A glycine sits between an aspartate and an arginine in an otherwise highly charged loop of the target, a PaaI family thioesterase from Actinomycetes. This loop and the neighbouring strands form the site for an 89-residue minibinder. All complexes described here are models, and the binding outcomes drawn from them are predictions rather than measurements.

Target sequence: MSETQPFADHLGITVDDTTVRVTTTERHANVSGTVHGGLIATLVDMAMGRTVRAQLDDDASAATLQLSLTYLNAAEPGDTLIATAEIGKRGKAVVLLSAEVVTEDGRDIAEAVGTFTITSAG

Starting binder sequence: MVKRIVVLPKLEEEVLERYKSNFEENFRNAGYEVKITIEERDGKSVLIFEAESKNPELEPEVEYVDSKDPAKIVAAKVRVKRRIIRLLQ

A model of the two together, with the target as the first chain:
């Protein structure tokens, strides 16, 4: 699913289906010079959300309820980060997911669990 | 012994060695000893993930990735990692 999102566009984040990618630069750095943890959280949220929405009817929506990240390694400006997510358990109103953020060359950056709510339009 | 196989398009040996090194380190940091072997079969690159298990596996799962796109390769690794960890717990 390909949609323009101002926040993602501002950060240089691209999507392919449910996979989320960003090639980081100095603009993504925190004060210590490594990639900001908030950017990594954004990638997780997007990957999980796209994964949930891929399972929904057009008239349903999903919203983030909870995200919990464990940062495993620092990422450096210049790294290309890839976020993928998987549904762990799907209930009627709540979906549990896991996600990982990994560099293009395979280095684990973060892992996460999250909970999304589902709201039907009808 | 649990075993998972990822079949990829042919990649340069340096690229494969970097994936192997990083993937093994990822497992080690998570507390798992997983050995990765690189092979070439029929013009494709093959990564073989092996871990000791008390519950022997009947048949190893094979995953085919028909893209050199790092995102596809990393996604396959994520799926393999989740499967191995589940089988070792």
């Amino acid at each position: 699913m390909s949609e323009t999102q101002p926040f993602a566009d501002h950060l240089g984040i691209t999507v392919d289906d449910t996979t989320v990618r960003v090639t980081t630069t100095e603009r993504h750095a925190n004060v210590s010079g490594t990639v900001h943890g908030g950017l990594i959280a954004t990638l997780v949220d997007m990957a999980m959300g796209r994964t949930v929405r891929a399972q929904l009817d057009d008239d349903a929506s999903a919203a983030t309820l909870q995200l919990s990240l464990t940062y495993l390694n620092a990422a450096e400006p210049g790294d290309t980060l890839i976020a993928t997510a998987e549904i762990g358990k799907r209930g009627k109103a709540v979906v549990l997911l896991s996600a990982e953020v990994v560099t293009e060359d395979g280095r684990d950056i973060a892992e996460a669990v999250g909970t999304f709510t589902i709201t039907s339009a009808g | 012994m649990v075993k998972r196989i990822v079949v990829l398009p042919k990649l340069e040996e340096e690229v494969l060695e970097r994936y192997k090194s990083n993937f093994e380190e990822n497992f080690r940091n998570a507390g798992y000893e997983v050995k990765i072997t690189i092979e070439e079969r029929d013009g494709k690159s093959v990564l073989i993930f092996e871990a000791e298990s008390k519950n022997p596996e009947l048949e190893p799962e094979v995953e085919y990735v028909d893209s050199k796109d790092p995102a596809k390769i990393v996604a396959a690794k994520v799926r393999v990692k989740r499967r191995i960890i589940r089988l070792l717990q």

The binder's first helix lies along the target loop from E104 to D108, with the glycine, G106, at its centre. Its second helix crosses the strands bearing the target's I82, E86, E100 and V102. Each variant changes the incumbent, the best design so far, and is compared with it.

Relative to the starting design, N22->Q makes the predicted interaction much weaker. In the first helix, N22 hydrogen-bonds to the backbone of the target's D105 and rests against G106 and R107. Glutamine keeps the amide but adds a methylene, which may overshoot a backbone partner with little freedom to move. The variant cannot be placed reliably on the target.

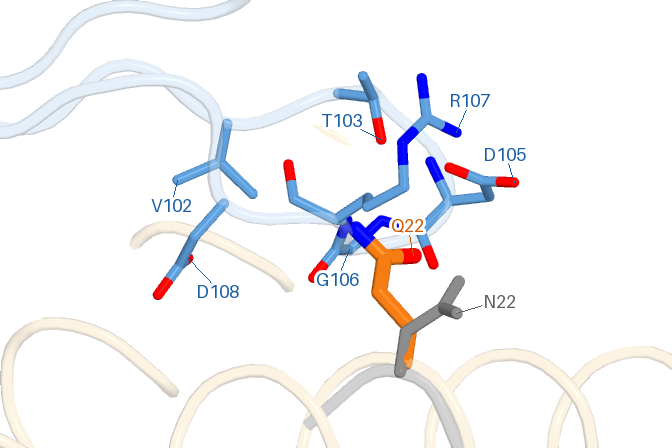
N22->Q overlaid on the earlier pose near target D105, G106 and R107, with the old side chain gray, the new one orange and target residues blue. These views use one predicted model apiece and draw its polar contacts as dashes; a bond that most other predictions lack is treated as absent in the text.

Together, P70->K and A71->Y are a large predicted setback. At the start of the second helix, P70 touches the target's E104 and A71 its I82. Proline suits a helix's first turn and alanine fits a close approach, so larger residues could disturb either arrangement. No dependable pose emerges, and the two effects cannot be separated.

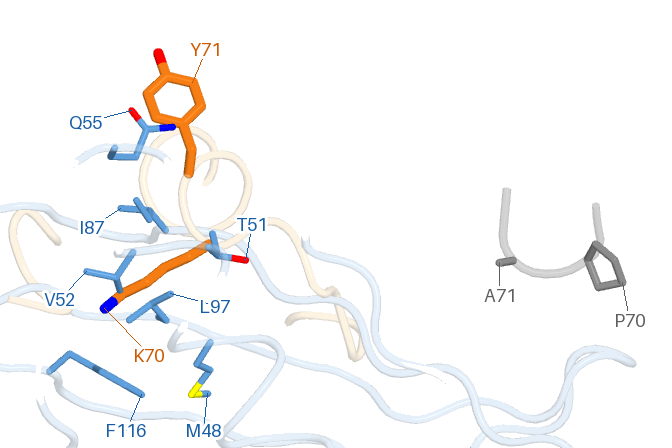
P70->K and A71->Y overlaid on the earlier pose, with target residues including M48, V52, L97 and F116.

With K77->S and K81->L, predicted affinity falls sharply. Both lysines, in the second helix, form salt bridges to the target's D108, and K81 also pairs with E100. The changes leave this acidic patch without those partners, plausibly explaining the uncertain docking, although either lysine might matter more.

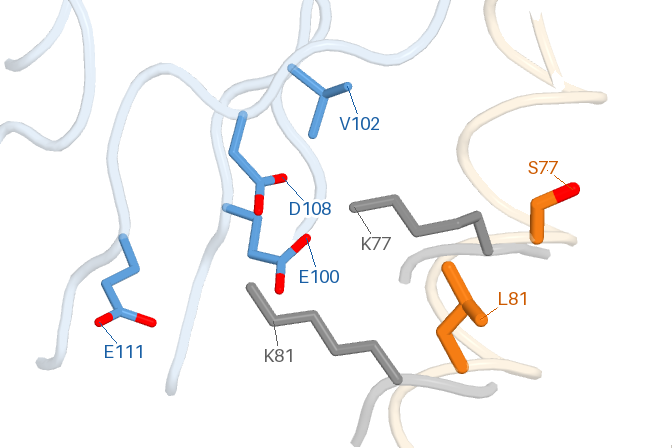
K77->S and K81->L beside target E100, V102 and D108.

For F23->L, we would expect far weaker binding than the incumbent's. The ring of F23, in the first helix, lies against the target's G106, where the absence of a side chain lets a flat group approach the backbone. Branched leucine is also hydrophobic but may cover this surface poorly, and the model finds no settled placement.

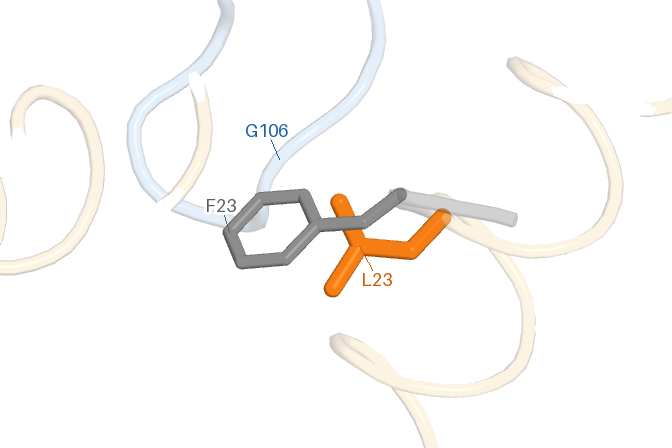
F23->L beside target G106.

Combining Y19->T with F23->S brings a large decrease in predicted binding. Y19 hydrogen-bonds to the backbone of the target's E104 and leans on D105, one helical turn from where F23 covers G106. Short polar side chains probably cannot fill the space of either ring, and the complex becomes poorly defined.

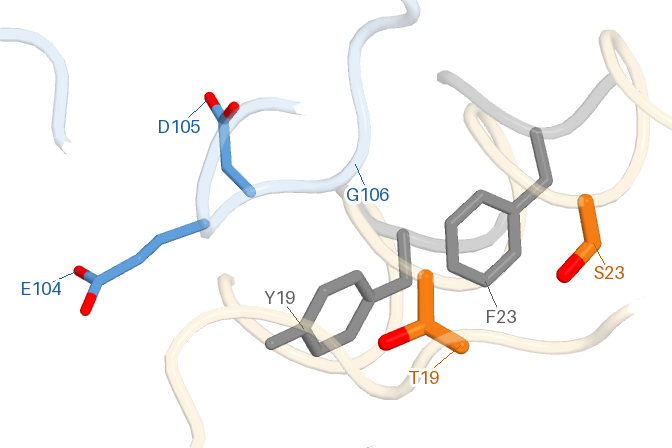
Y19->T and F23->S overlaid on the earlier pose near target E104, D105 and G106.

Alone, Y19->F is predicted to bind worse than the incumbent. The binder stays docked, with the ring against the target's D105 and now G106, but the hydrogen bond to the E104 backbone is gone. Since only the hydroxyl is removed, that bond appears to be worth more than the added contact.

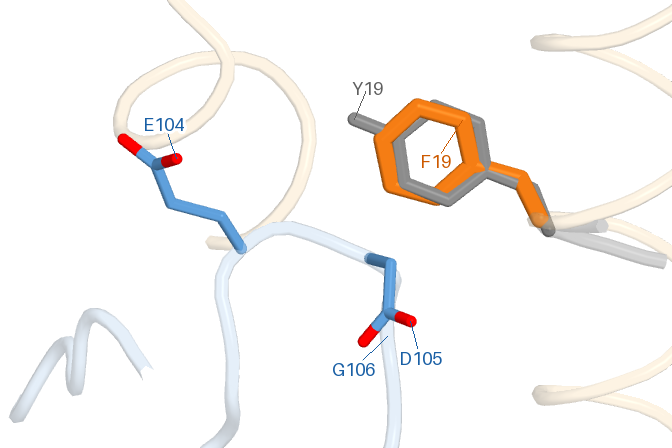
Y19->F beside target E104, D105 and G106.

Compared with the incumbent, R18->H with N26->A greatly weakens the modelled interaction. In the first helix, R18 forms a salt bridge with the target's D105, while N26 hydrogen-bonds to the backbone of G106 and D108 and to the D108 side chain. Histidine is shorter and mostly neutral, and alanine has no polar side chain. Either loss could account for the lack of a credible pose.

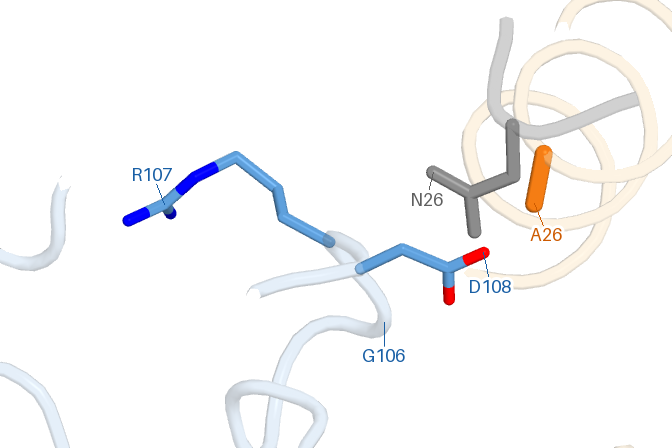
N26->A beside target G106, R107 and D108.

D69->E amounts to a major predicted setback. D69, in the loop just before the second helix, pairs with the target's R21 while lying near the like-charged D16. Glutamate preserves the charge, yet the binder no longer docks convincingly. Its extra length might shift the carboxylate unfavourably between these neighbours, but the contacts do not establish why the cost is so high.

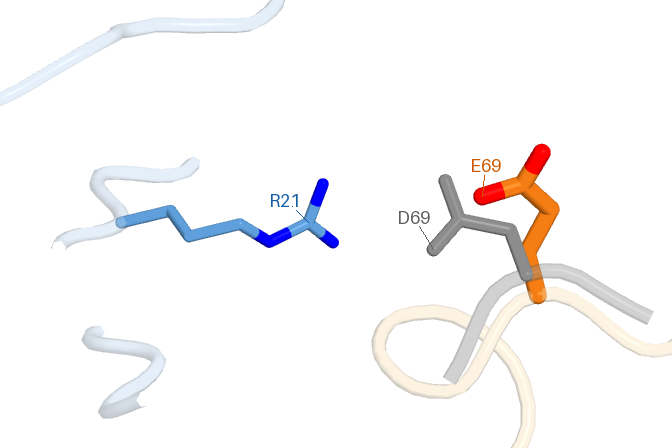
D69->E beside target R21.

With D69->E and P70->M, computed affinity again drops steeply. Methionine replaces the rigid proline touching the target's E104 with a flexible chain, and the pose remains unresolved. Because D69->E alone is already so costly, this shows only that methionine does not rescue it.

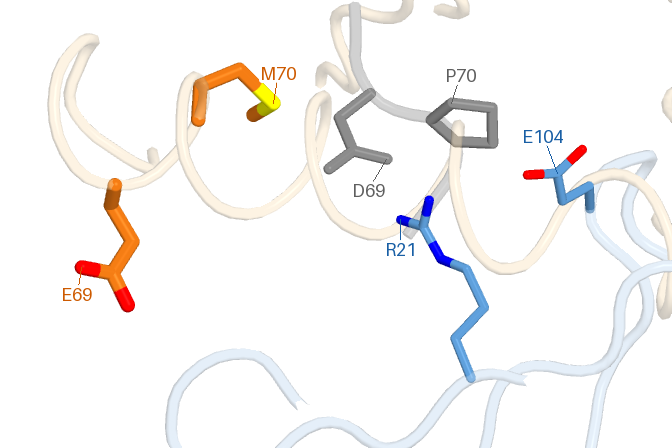
D69->E and P70->M overlaid on the earlier pose near target R21 and E104.

For D69->W with V78->M, binding is expected to be much weaker. Tryptophan puts a bulky neutral ring where aspartate pairs with the target's R21, and methionine lengthens a second-helix side chain that abuts E100. Crowding is conceivable at either place, but there is no trustworthy pose in which to check.

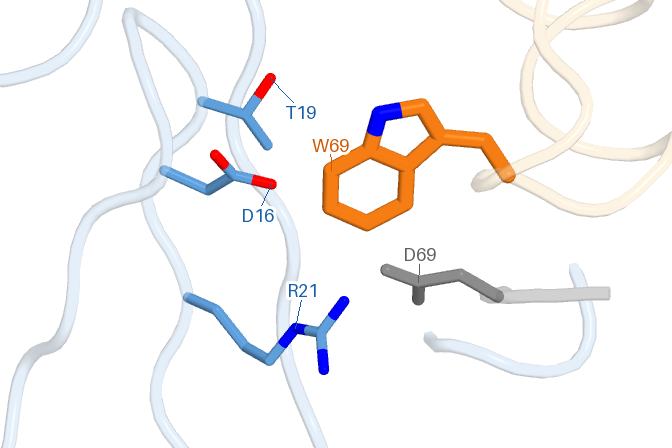
D69->W overlaid on the earlier pose near target D16, T19 and R21.

The pair V15->K and R83->S increases predicted binding and becomes the incumbent. Neither position 15, in the first helix, nor position 83, in the second, touches the target consistently before or after. The contacts therefore do not explain the gain, which may arise indirectly through the binder's conformation or charge distribution.

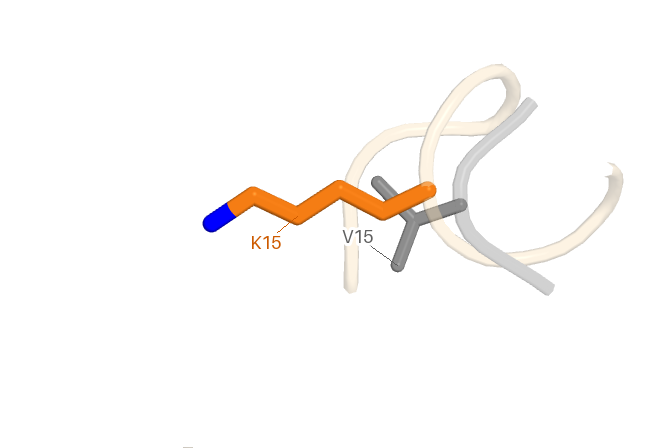
V15->K, with no target residue near enough to draw.

N22->Y with P70->R is predicted to be far worse than the new incumbent. Tyrosine replaces the compact amide bonded to the target's D105 backbone, and arginine replaces the proline against E104. The binder's placement becomes uncertain. As with glutamine, position 22 may lack room for a longer residue, though the proline change could also contribute.

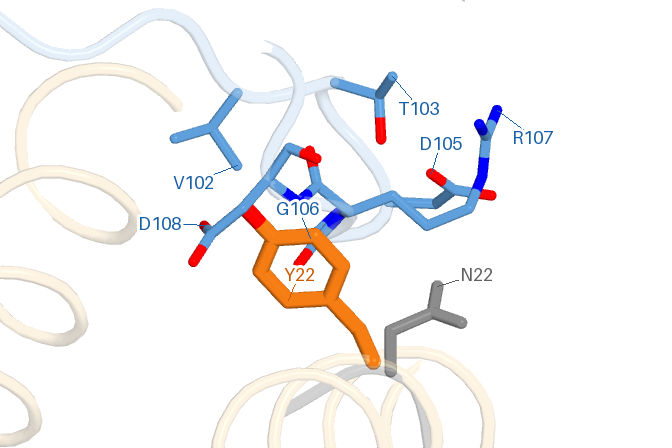
N22->Y overlaid on the earlier pose near target D105, G106 and R107.

Relative to the incumbent, K77->L strengthens the predicted interaction and is carried forward. The salt bridge to the target's D108 disappears, and leucine makes no lasting contact of its own. Elsewhere, the binder's K72 gains a salt bridge to D16, and its R82 trades a hydrogen bond to S98 for bonds to the side chain and backbone of T84. Leucine, a good helix former, may let the second helix settle differently. The result also casts suspicion on K81->L in the earlier double change, although serine at 77 is never tested alone.

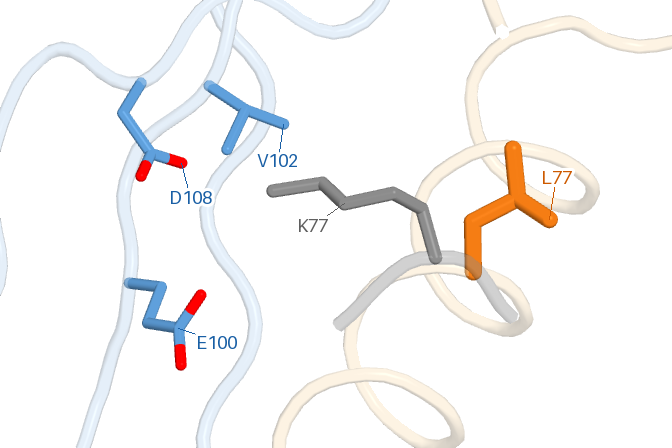
K77->L beside target E100, V102 and D108.

R82->Y is a predicted setback. From the second helix, arginine hydrogen-bonds to the target's T84 and forms salt bridges with E86 and E100. Tyrosine lies against both glutamates and bonds to the backbone of A99, but gives up the T84 bonds and the charge pairing. A neutral ring seems a poorer match for this acidic stretch of strand.

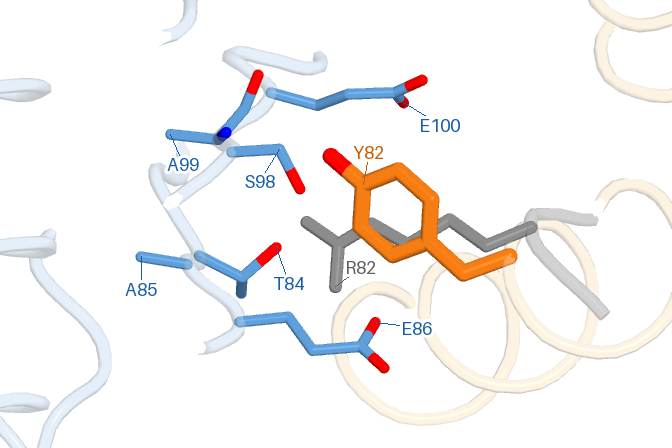
R82->Y among target T84, E86, A99 and E100.

With D69->N and K81->Q, predicted affinity falls a long way. Neutral amides replace the charges that pair with the target's R21 on one side and with E100 and D108 on the other, and no reliable complex forms in the model. With position 77 now leucine, K81 may be especially hard to spare, but it is not isolated here.

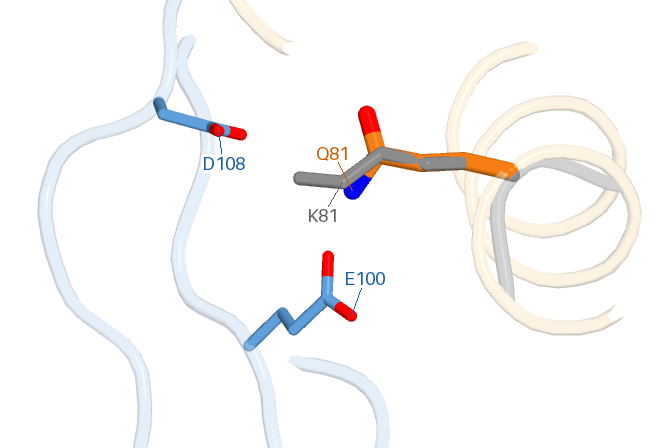
K81->Q overlaid on the earlier pose near target E100 and D108.

For N22->S with D69->Q, we would expect weaker binding than the incumbent's. Serine keeps the hydrogen bond to the target's D105 backbone and the contact with G106, but loses R107. Glutamine gives up the R21 salt bridge and only grazes D16. The binder's Y19 and R82 also lose hydrogen bonds, to the E104 backbone and the T84 side chain respectively, while R82 moves against E100. The pose survives, so the R21 bridge is not indispensable for docking in this background, and position 22 seems to accommodate a smaller residue more readily than a larger one.

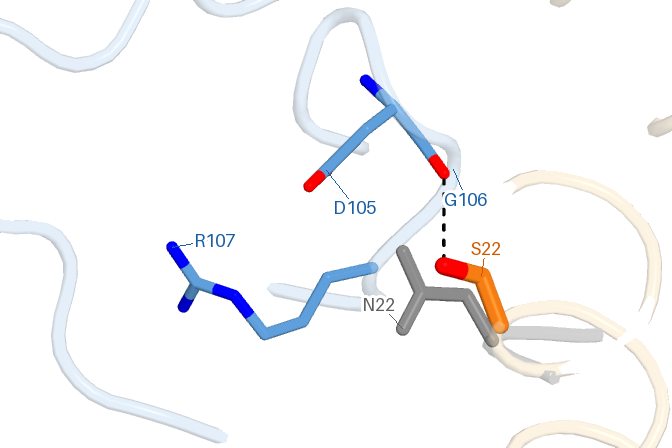
N22->S beside target D105, G106 and R107.

K15->V with K54->D leaves predicted binding about the same, and the incumbent stays. Neither position 15 nor position 54, in a binder loop, makes a persistent target contact in either form. Restoring valine at no evident cost hints that R83->S supplies the earlier gain, although K54->D could be masking a loss.

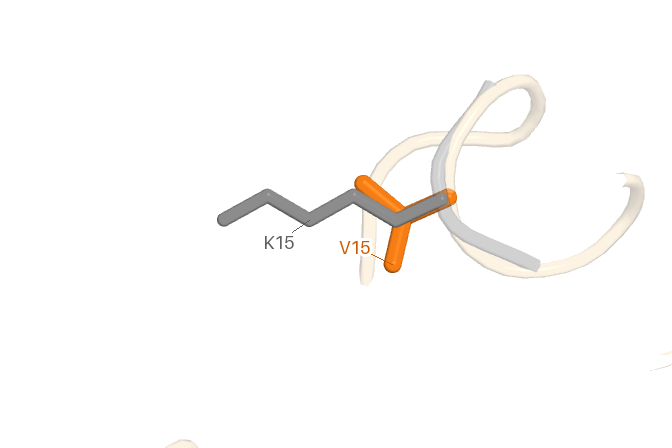
K15->V, with no target residue within drawing range.

The best design overall carries V15->K, R83->S and K77->L. It is predicted to bind far better than the starting design, with a confidently modelled interface, even though none of the new side chains steadily touches the target.

Final binder sequence: MVKRIVVLPKLEEEKLERYKSNFEENFRNAGYEVKITIEERDGKSVLIFEAESKNPELEPEVEYVDSKDPAKIVAALVRVKRSIIRLLQ

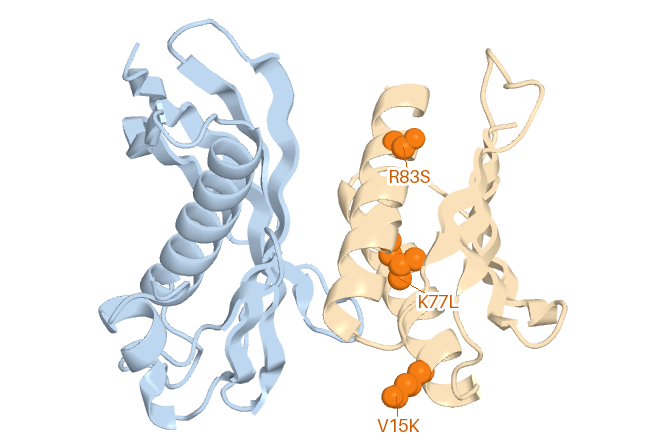
The final complex, with the target pale blue, the binder pale orange and the side chains changed from the start as orange spheres.

The predictions favor a binder that fits closely against the backbone of the target's G106 loop. That means tyrosine with its hydroxyl at binder position 19, a compact asparagine at 22 and a flat phenylalanine at 23. R18 and N26 complete this face, though they are only tested together. Along the strands, the models prefer arginine at 82 for the target's T84, E86 and E100, lysine at 81 for E100 and D108, and aspartate at 69 for R21, with the evidence for K81 coming only from paired changes. In the final model, the binder's K72 and R86 add salt bridges to the target's D16 and E86, while the compact P70, A71, V74 and V78 supply close packing.

The changes to avoid, by these predictions, are lengthening the side chains at 22 or 69, stripping the hydroxyl at 19 or the ring at 23, and replacing the charges at 81 or 82 with neutral groups. Even conservative substitutions can be costly where the fit is close. Not every salt bridge needs keeping, however: leucine is favored over lysine at 77, and the predicted gains come from the margins of the interface and beyond.